User: The target is the bacterial L-ribulose-5-phosphate 3-epimerase UlaE: MKLYELGLYEKAMPNALTWYEKLAAAKDAKFDYVEMSIDASEEKISRIYMSREERLELIQDMYRADMPVRSMCVSALTKYSLGNSDEKLADRGMEIAVNAIRLAADIGARVVMIPGYDVYYEPSSEETKKRYFNNLKKVVEMAEKAGVMLGLETMENEFMNIVEKAMKYVTLCGSSYLKIYPDIGNLTNAAKMYKIDVLEDLYLGKGNLTSMHLKETLPGRFREVPYGTGHVDFESAIEKAWELGVRRYVAEFWYLDGEDWRKNLEETYAKLSAILNRQGGGSGT

The starting minibinder is: MTTEELIKKTDILLAKTAKAVEESDKLQHEVMELKYYFQEFKVEYKKGAKDFSEIEKNLSEILKELIDKHPLFKELYDLIMELFKAQ

Here is the predicted structure of the unmutated complex.
């Protein structure tokens, strides 16, 4: 019996596809769900303002394709980080986060991931961290009301590039609806830089890990590294995450012009599911 | 200029380069790589390391490829070279 779900990050597929086409392609490649992207583009942000009719059409597409959207990645908060010194940018980030949570609730997504950035385009300070925390508490309250899990993604910069740092916010908020959503590629880079064990850092999040992004990386390279060509040990990472209770994983990679993207979906599923399939059968003994 | 002052200025310039080139995926990858190795420098400096030759090599190689693409990369190159001269 399969005891995990392996999702597909939406941006692994061409932006020009309709929702039905994306969901059908993910189904054909055998993924269990799609993680919707709310990046900083006007097109992706416009999704948080979809009408009730548009949301119903998306839900209908999920049923027609037999493929749900079950998580949401709100990378728009890179640009509109909650700790921004410019109040207009922070307020915009708050609006995006709150409306993304409402959209997730409406369409049945279980987890809304937000990046662990207090700021991105300015240096981090005690003031930006304080503003981030105050705004994060408000976003957490909306997630609690909606019954949607909020996940902090470990990113690349000093603010929140390891699980230990994310746990400080999880502990301070003290909410059942705020957990950590590690990106193992980002963590592997941070662990190499700090000369620490990535598996020990993951352990510090015990009881508080909701999902994991499975992304390949190299030192200093955070995107567009093909699986198997970087330095992430997916076998040990998945084994540790499984031991810590993670059962939802997302393949995070990007569609690249000129590549056979359907083949990439199939090959990625085959690689990652082979590792995941080894976890449930042996640990039950 | 003190090492701490140079670090602060370098963080500011790295943030500006990230903003200036965010719409170029290739340049964004290289800015991310610069940020990574500069973070490594800060970590090792705080630990009291005395040998930065590998980190300096990584940073200078990336910056030499970028120096003509935007004025901020020239400023960043000069600042980082000054930083390692101070070591």
């Amino acid at each position: 019996m399969k005891l995990y779900e392996l999702g597909l990050y939406e941006k692994a597929m061409p932006n020009a596809l309709t929702w039905y086409e994306k969901l059908a392609a993910a189904k054909d490649a055998k993924f269990d769900y799609v993680e919707m992207s709310i990046d900083a583009s006007e097109e992706k942000i416009s999704r948080i303002y979809m009408s009730r009719e548009e949301r119903l059409e998306l839900i209908q597409d999920m049923y027609r394709a037999d493929m749900p959207v079950r998580s949401m990645c709100v990378s728009a908060l890179t640009k509109y980080s909650l700790g921004n010194s410019d109040e207009k940018l922070a307020d915009r980030g708050m609006e995006i986060a709150v409306n993304a949570i409402r959209l997730a609730a409406d369409i049945g997504a279980r987890v809304v991931m937000i990046p662990g950035y207090d700021v991105y385009y300015e240096p981090s300070s005690e003031e930006t961290k304080k503003r981030y925390f105050n705004n994060l508490k408000k976003v957490v309250e909306m997630a609690e009301k909606a019954g949607v899990m909020l996940g902090l993604e470990t990113m690349e910069n000093e603010f929140m590039n390891i699980v230990e740092k994310a746990m400080k916010y999880v502990t301070l908020c003290g909410s059942s609806y705020l957990k950590i959503y590690p990106d193992i590629g980002n963590l592997t880079n941070a662990a190499k830089m700090y000369k620490i064990d990535v598996l020990e850092d993951l352990y510090l999040g015990k009881g508080n890990l909701t999902s994991m992004h499975l992304k390949e990386t190299l030192p200093g390279r955070f995107r567009e590294v093909p699986y198997g060509t970087g330095h992430v040990d997916f076998e040990s990472a998945i084994e540790k995450a499984w031991e810590l209770g993670v059962r939802r994983y997302v393949a995070e990679f990007w569609y690249l012009d000129g590549e056979d993207w359907r083949k990439n979906l199939e090959e990625t599923y085959a690689k990652l599911s082979a590792i995941l399939n080894r976890q449930g059968g042996g640990s039950g003994t | 200029m003190t090492t701490e002052e140079l670090i602060k200025k370098t963080d500011i310039l790295l943030a500006k380069t990230a903003k200036a080139v965010e719409e170029s995926d290739k340049l964004q990858h290289e800015v991310m790589e610069l940020k990574y190795y500069f973070q490594e420098f800060k970590v090792e400096y705080k630990k009291g390391a005395k040998d930065f030759s590998e980190i300096e090599k990584n940073l200078s190689e990336i910056l030499k490829e970028l120096i003509d693409k935007h004025p901020l990369f020239k400023e960043l190159y000069d600042l980082i070279m000054e930083l390692f001269k101070a070591q």

Model: All structures and binding outcomes here are predictions, and none is measured.

User: In binder helix 2, Tyr36 hydrogen-bonds to the target's Asn189 backbone and packs against Asn189, Met193, Pro219, Gly220 and Phe222. Binder Glu33 touches target Gly220, and Lys42 salt-bridges target Glu158. Would binding be better or worse after E33D/Y36M/K42R?

Model: Far worse, in the prediction. No reliable pose emerges. Losing the tyrosine's broad contact is a plausible cause, though the substitutions are not separated.

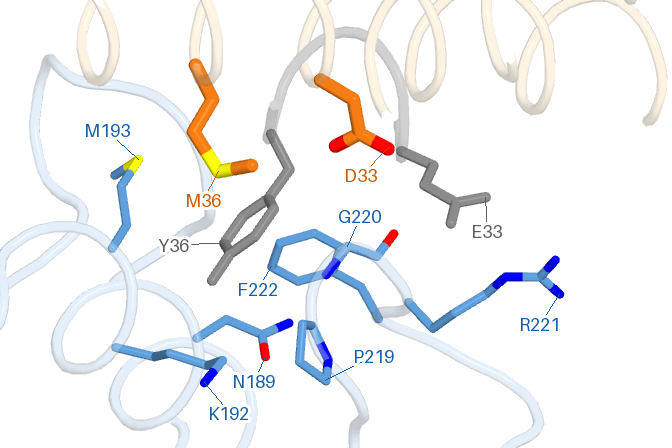
Y36M and E33D on the earlier pose, old side chains gray and new orange, with target residues including Asn189, Met193 and Gly220 blue. These views use one predicted model apiece and draw its polar contacts as dashes; the discussion ignores those that don't recur across predictions.

User: Binder Glu44 salt-bridges target Lys195, and Lys47 grazes target Tyr194 and Lys195. What is the net effect of changing both alongside Tyr36, in Y36M/E44Y/K47D?

Model: A large predicted loss. The binder's placement becomes uncertain, perhaps because both the aromatic ring and a charge pair disappear.

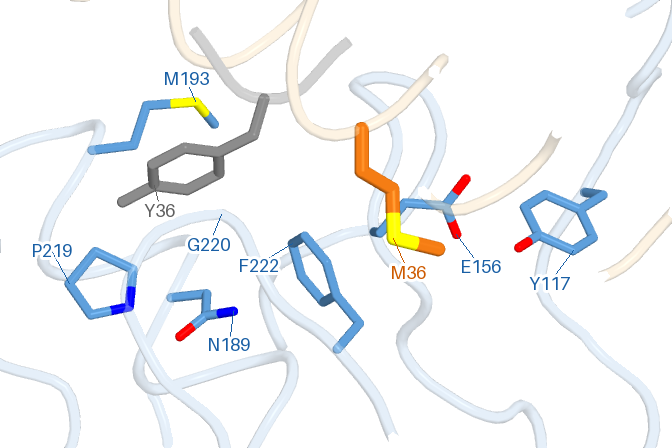
Y36M with target residues including Asn189, Met193 and Phe222.

User: Binder Ile12, in helix 1, has no consistent contact, while Glu33 meets target Gly220. Does I12K/E33F help, hurt or stay neutral?

Model: It hurts predicted binding badly. There is no dependable pose to show which substitution is responsible.

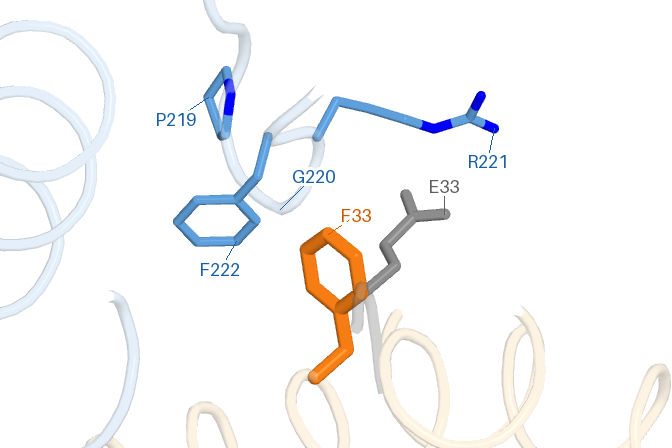
E33F on the earlier pose, with target Pro219 through Phe222.

User: Binder His29, in helix 2, rests against target Arg223 and Glu224, hydrogen-bonding to the latter. What would you expect from changing it with Glu33, in H29Q/E33H?

Model: Stronger predicted binding, so this becomes the running best. Gln29 keeps the hydrogen bond, and His33 contacts target Arg221 as well as Gly220. Its ring may cover this loop better, though either substitution could contribute.

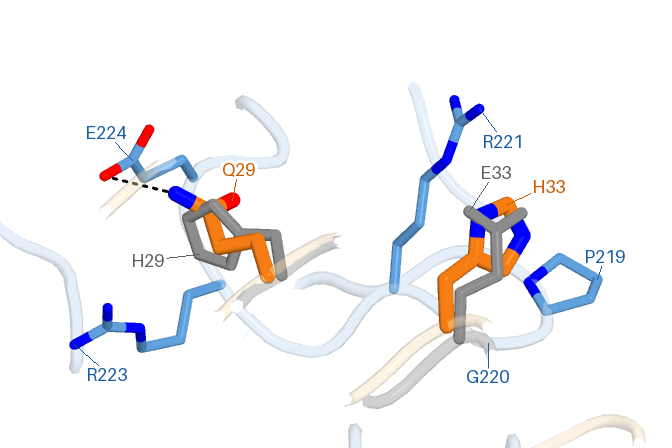
H29Q/E33H with target Pro219, Gly220, Arg221, Arg223 and Glu224.

User: Binder Gln39, in helix 2, hydrogen-bonds to the target backbone at Glu156 and Glu158 and touches Met193. Is Q39K tighter or looser than the running best?

Model: Much tighter, as modelled, and it is carried forward. Lys39 lies against target Glu158 and Met193, probably suiting the acidic loop with its charge and the methionine with its hydrocarbon stem. Binder Gln29 gains contact with target Arg223, while binder Lys35 loses a salt bridge and Lys47 a hydrogen bond.

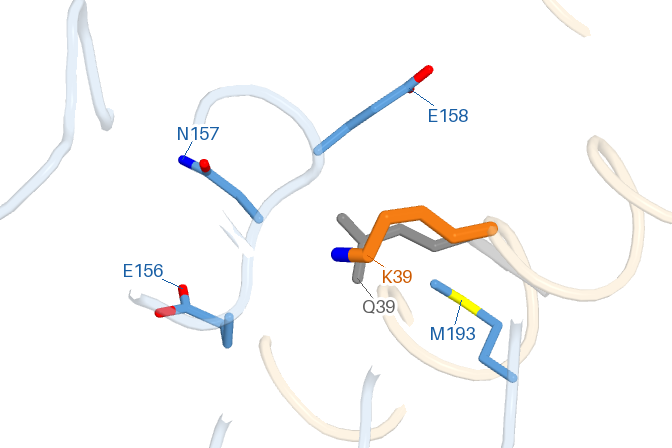
Q39K with target Glu156, Asn157, Glu158 and Met193.

User: In binder helix 2, Glu30 salt-bridges target Arg221, His33 hydrogen-bonds to it, and Met32 contacts target Glu156 and Phe222. Better or worse after E30D/M32K/H33R?

Model: Predicted binding is far worse, with no settled pose. Placing positive charges beside the target's arginine and phenylalanine may be unfavorable.

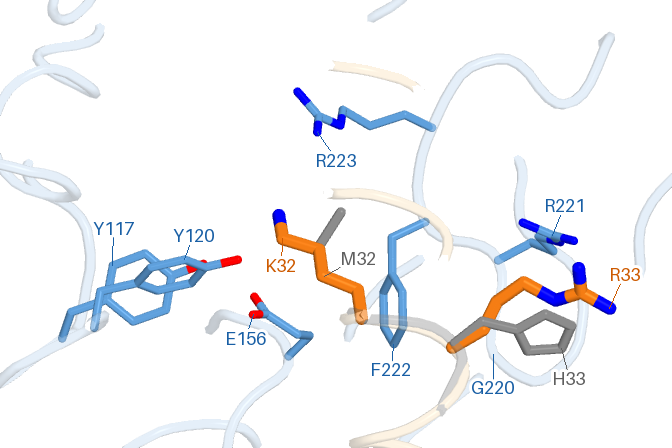
H33R and M32K on the earlier pose, with target residues including Glu156, Arg221 and Phe222.

User: Binder Lys35 brushes target Tyr120, and Lys39 meets target Glu158 and Met193. What is the net effect of K35M/K39Q?

Model: A large computed loss. Met35 finds no lasting contact, Gln39 recovers its backbone hydrogen bonds, and binder Glu22 leaves target Tyr121. Together with Q39K, this suggests the lysine is worth more than those bonds.

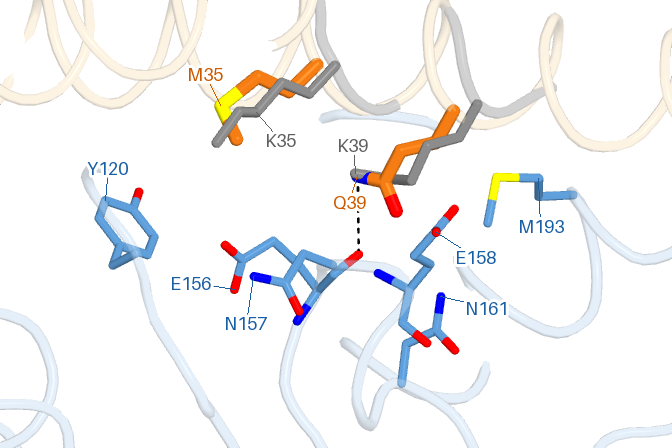
K35M/K39Q with target residues including Tyr120, Glu158 and Met193.

User: Binder Ala15, in helix 1, contacts target Glu122 and Pro123. The binder's loop residue Glu22 leans on target Tyr121, and its Gln28 skims target Tyr120, Tyr121 and Arg223. How do you rate A15M/E22L/Q28I?

Model: It hurts greatly in the prediction. Met15 keeps the same partners, but Leu22 hardly reaches the tyrosine and Ile28 has no stable contact. Reduced packing there may contribute.

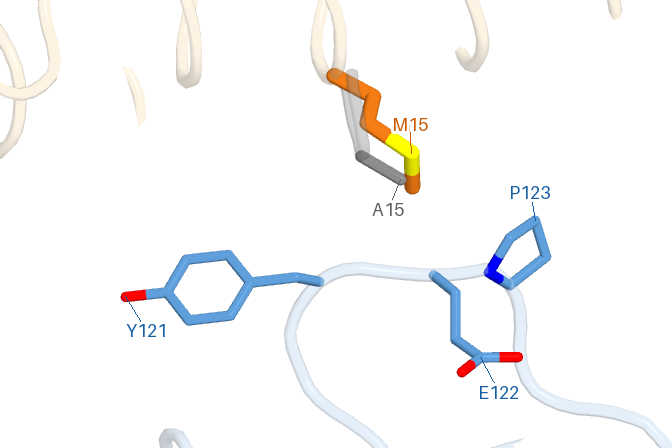
A15M with target Tyr121, Glu122 and Pro123.

User: Binder Ala18, in helix 1, sits against target Tyr121. Binder Lys42 and Lys47 lightly touch target Glu158 and Tyr194, respectively. What should A18M/K42D/K47Y do?

Model: Weaken predicted binding sharply. The pose shifts, none of the new residues holds a contact, and binder Gln29 loses its partners. Crowding at 18 or an acid near target Glu158 could be responsible.

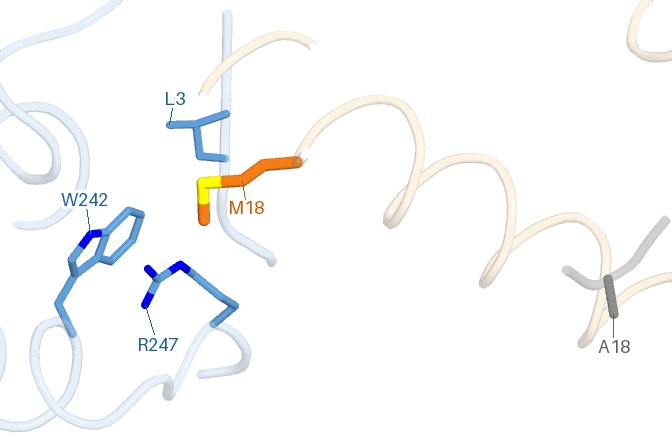
A18M, with the old binder laid onto the new pose, and target Leu3, Trp242 and Arg247.

User: Binder Ala18 faces target Tyr121, and Lys39 faces target Glu158 and Met193. Is A18D/K39V tighter or looser?

Model: Much looser, as computed. Val39 keeps both neighbors, but the pose shifts, and binder Asp18, Lys19 and Glu22 all lack contact with target Tyr121. That ring may favor a small, uncharged partner at 18, though removing the lysine's charge could also matter.

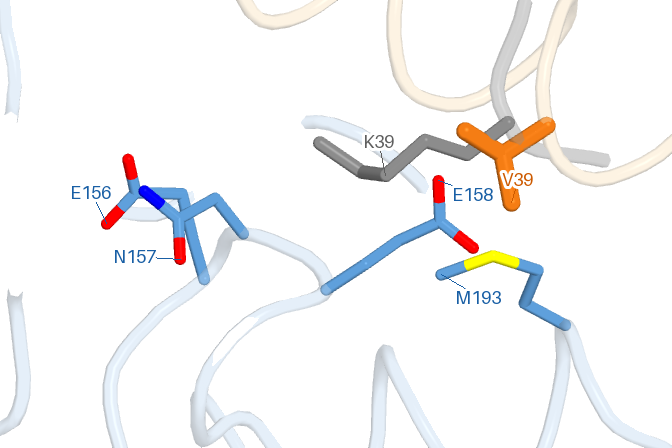
K39V with target Glu156, Asn157, Glu158 and Met193.

User: Binder Asn58, in helix 3, makes no regular target contact. Better or worse after N58I?

Model: Far worse, according to the prediction, with no trustworthy pose. The contacts do not explain this.

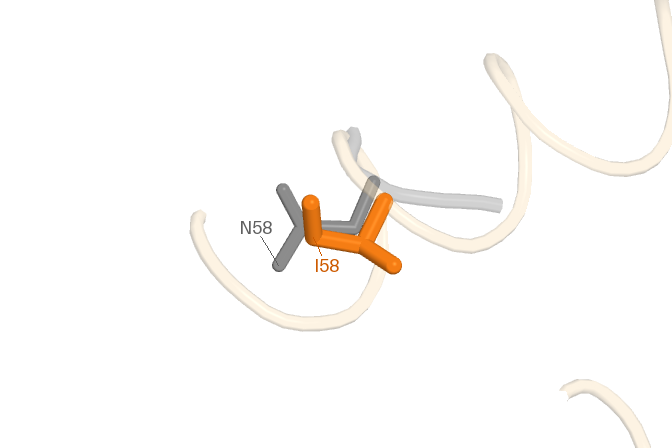
N58I on the earlier pose, with no target residue near enough to draw.

User: Binder Glu22 touches target Tyr121, while Tyr36 and Lys39 share target Met193. What is the net effect of E22D/Y36V/K39M?

Model: A large predicted loss, and no clear placement. Valine probably cannot span the tyrosine's site, but the other substitutions may share the blame.

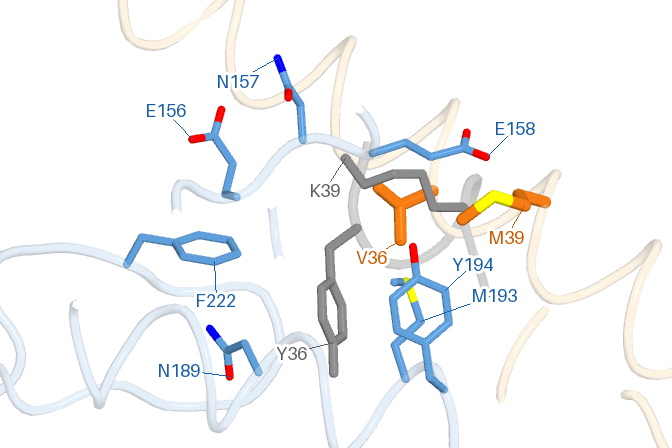
Y36V and K39M on the earlier pose, with target residues including Glu158, Asn189 and Met193.

User: The binder's loop residue Glu23 has no steady partner, Met32 contacts target Glu156 and Phe222, and Glu40 contacts target Met193. Does E23D/M32I/E40V help, hurt or stay neutral?

Model: It helps predicted binding and becomes the running best. Asp23 stays free, Ile32 contacts target Phe222, and Val40 meets target Met193, now joined by binder Val43. Binder Gln29 loses its hydrogen bond. Branched nonpolar side chains plausibly suit these hydrophobic partners, though no substitution is isolated.

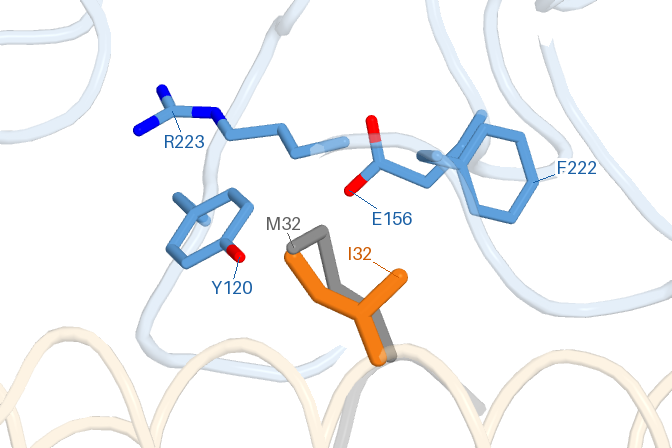
M32I with target Tyr120, Glu156, Phe222 and Arg223.

User: Binder Glu22 still rests on target Tyr121. What would you expect E22Q to do, if anything?

Model: Probably nothing to predicted binding, so the running best stands. Gln22 keeps the contact, suggesting it needs no negative charge.

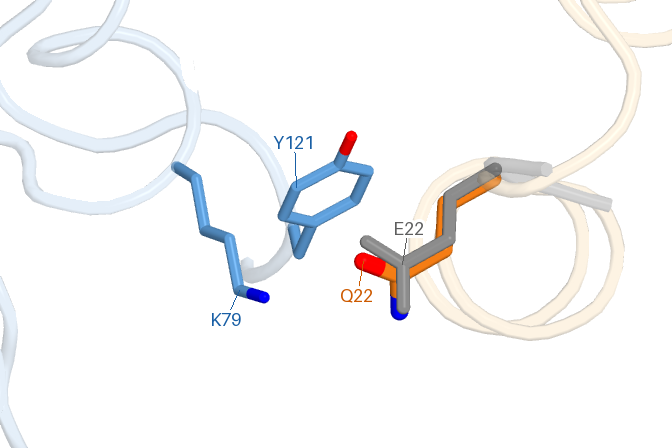
E22Q with target Lys79 and Tyr121.

User: In binder helix 1, Asp11 grazes target Pro123, and Lys19 touches target Tyr121 near the like-charged target Lys79. Is D11A/K19R tighter or looser?

Model: Neither. Modelled affinity is about the same, and the running best stays. Ala11 remains peripheral, and Arg19 keeps the tyrosine contact without the close like charge, so that repulsion may be minor.

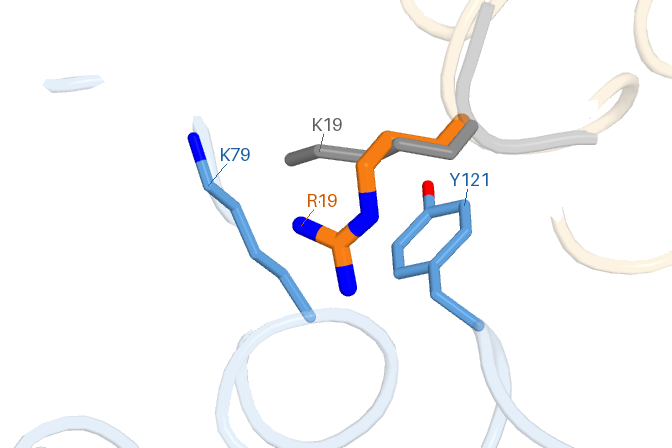
K19R with target Lys79 and Tyr121.

User: Binder Tyr36 still spans target Asn189, Met193, Pro219, Gly220 and Phe222. Better or worse after Y36L?

Model: Far worse, as predicted. The binder adopts a different pose, with Leu36 against target Leu56. Hydrophobicity alone seems unable to replace tyrosine's ring and hydrogen bond.

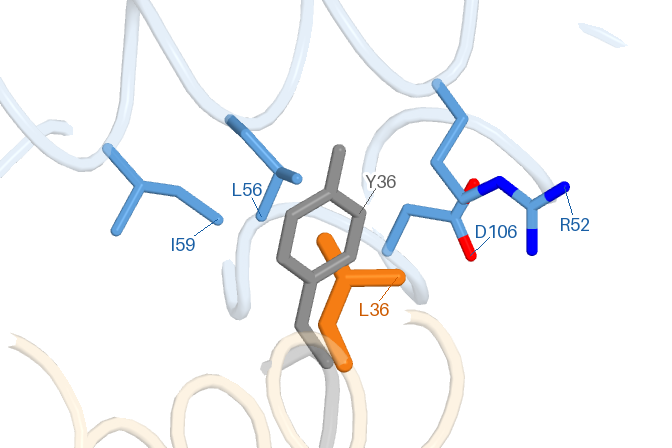
Y36L, with the old binder laid onto the new pose, and target Arg52, Leu56, Ile59 and Asp106.

User: Binder His33 lies against target Gly220 and Arg221, beside Tyr36's site. What is the net effect of H33S/Y36K?

Model: A large loss is predicted. No convincing pose remains, probably because two rings covering that target loop are gone.

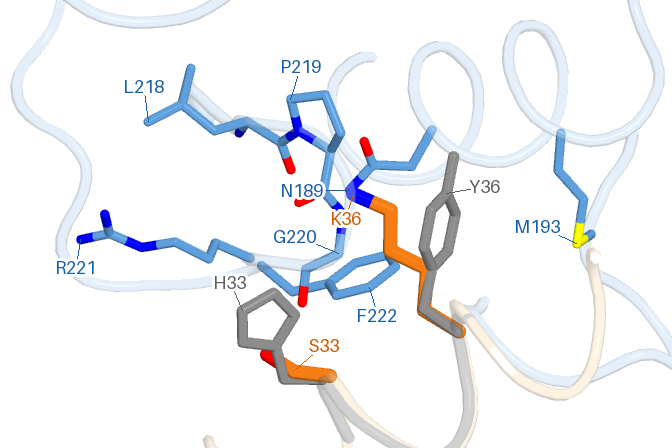
H33S/Y36K on the earlier pose, with target residues including Asn189, Gly220, Arg221 and Phe222.

User: Which design is best overall, and what does this target want?

Model: The design carrying E23D/H29Q/M32I/E33H/Q39K/E40V, predicted to bind far better than the start: MTTEELIKKTDILLAKTAKAVEDSDKLQQEVIHLKYYFKVFKVEYKKGAKDFSEIEKNLSEILKELIDKHPLFKELYDLIMELFKAQ

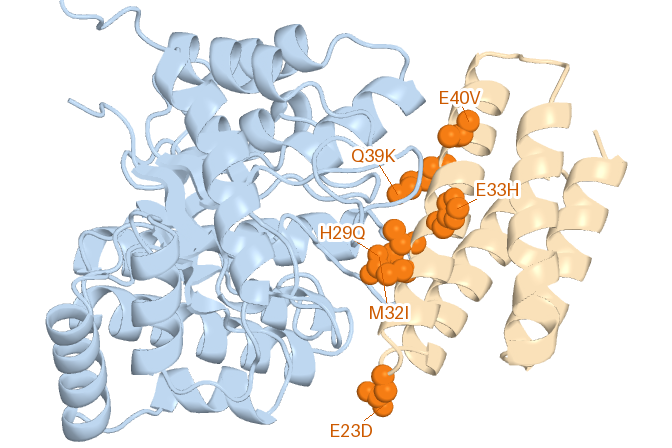
The final complex, target pale blue and binder pale orange, with substituted side chains as orange spheres.

The predictions favor an interface carried by binder helix 2, with tyrosine at 36 reaching the target's Asn189 backbone and lysine at 39 beside target Glu156 and Glu158. Single substitutions support both. With less certainty, they favor nonpolar residues at 32, 40 and 43 against target Phe222, Met193 and Tyr194, and glutamine at 29 with histidine at 33 along the target's Gly220 to Arg223 loop. Binder Lys42 and Glu44 supply salt bridges to target Glu158 and Lys195.

Helix 1 and the following loop cover target Tyr121 to Pro123, with alanines at 15 and 18 and either glutamate or glutamine at 22. The predictions argue against replacing binder Tyr36 or Lys39, and more tentatively against bulk or charge at 18 and positive charge at 32 and 33. N58I warns against assuming that positions outside the interface are free to change.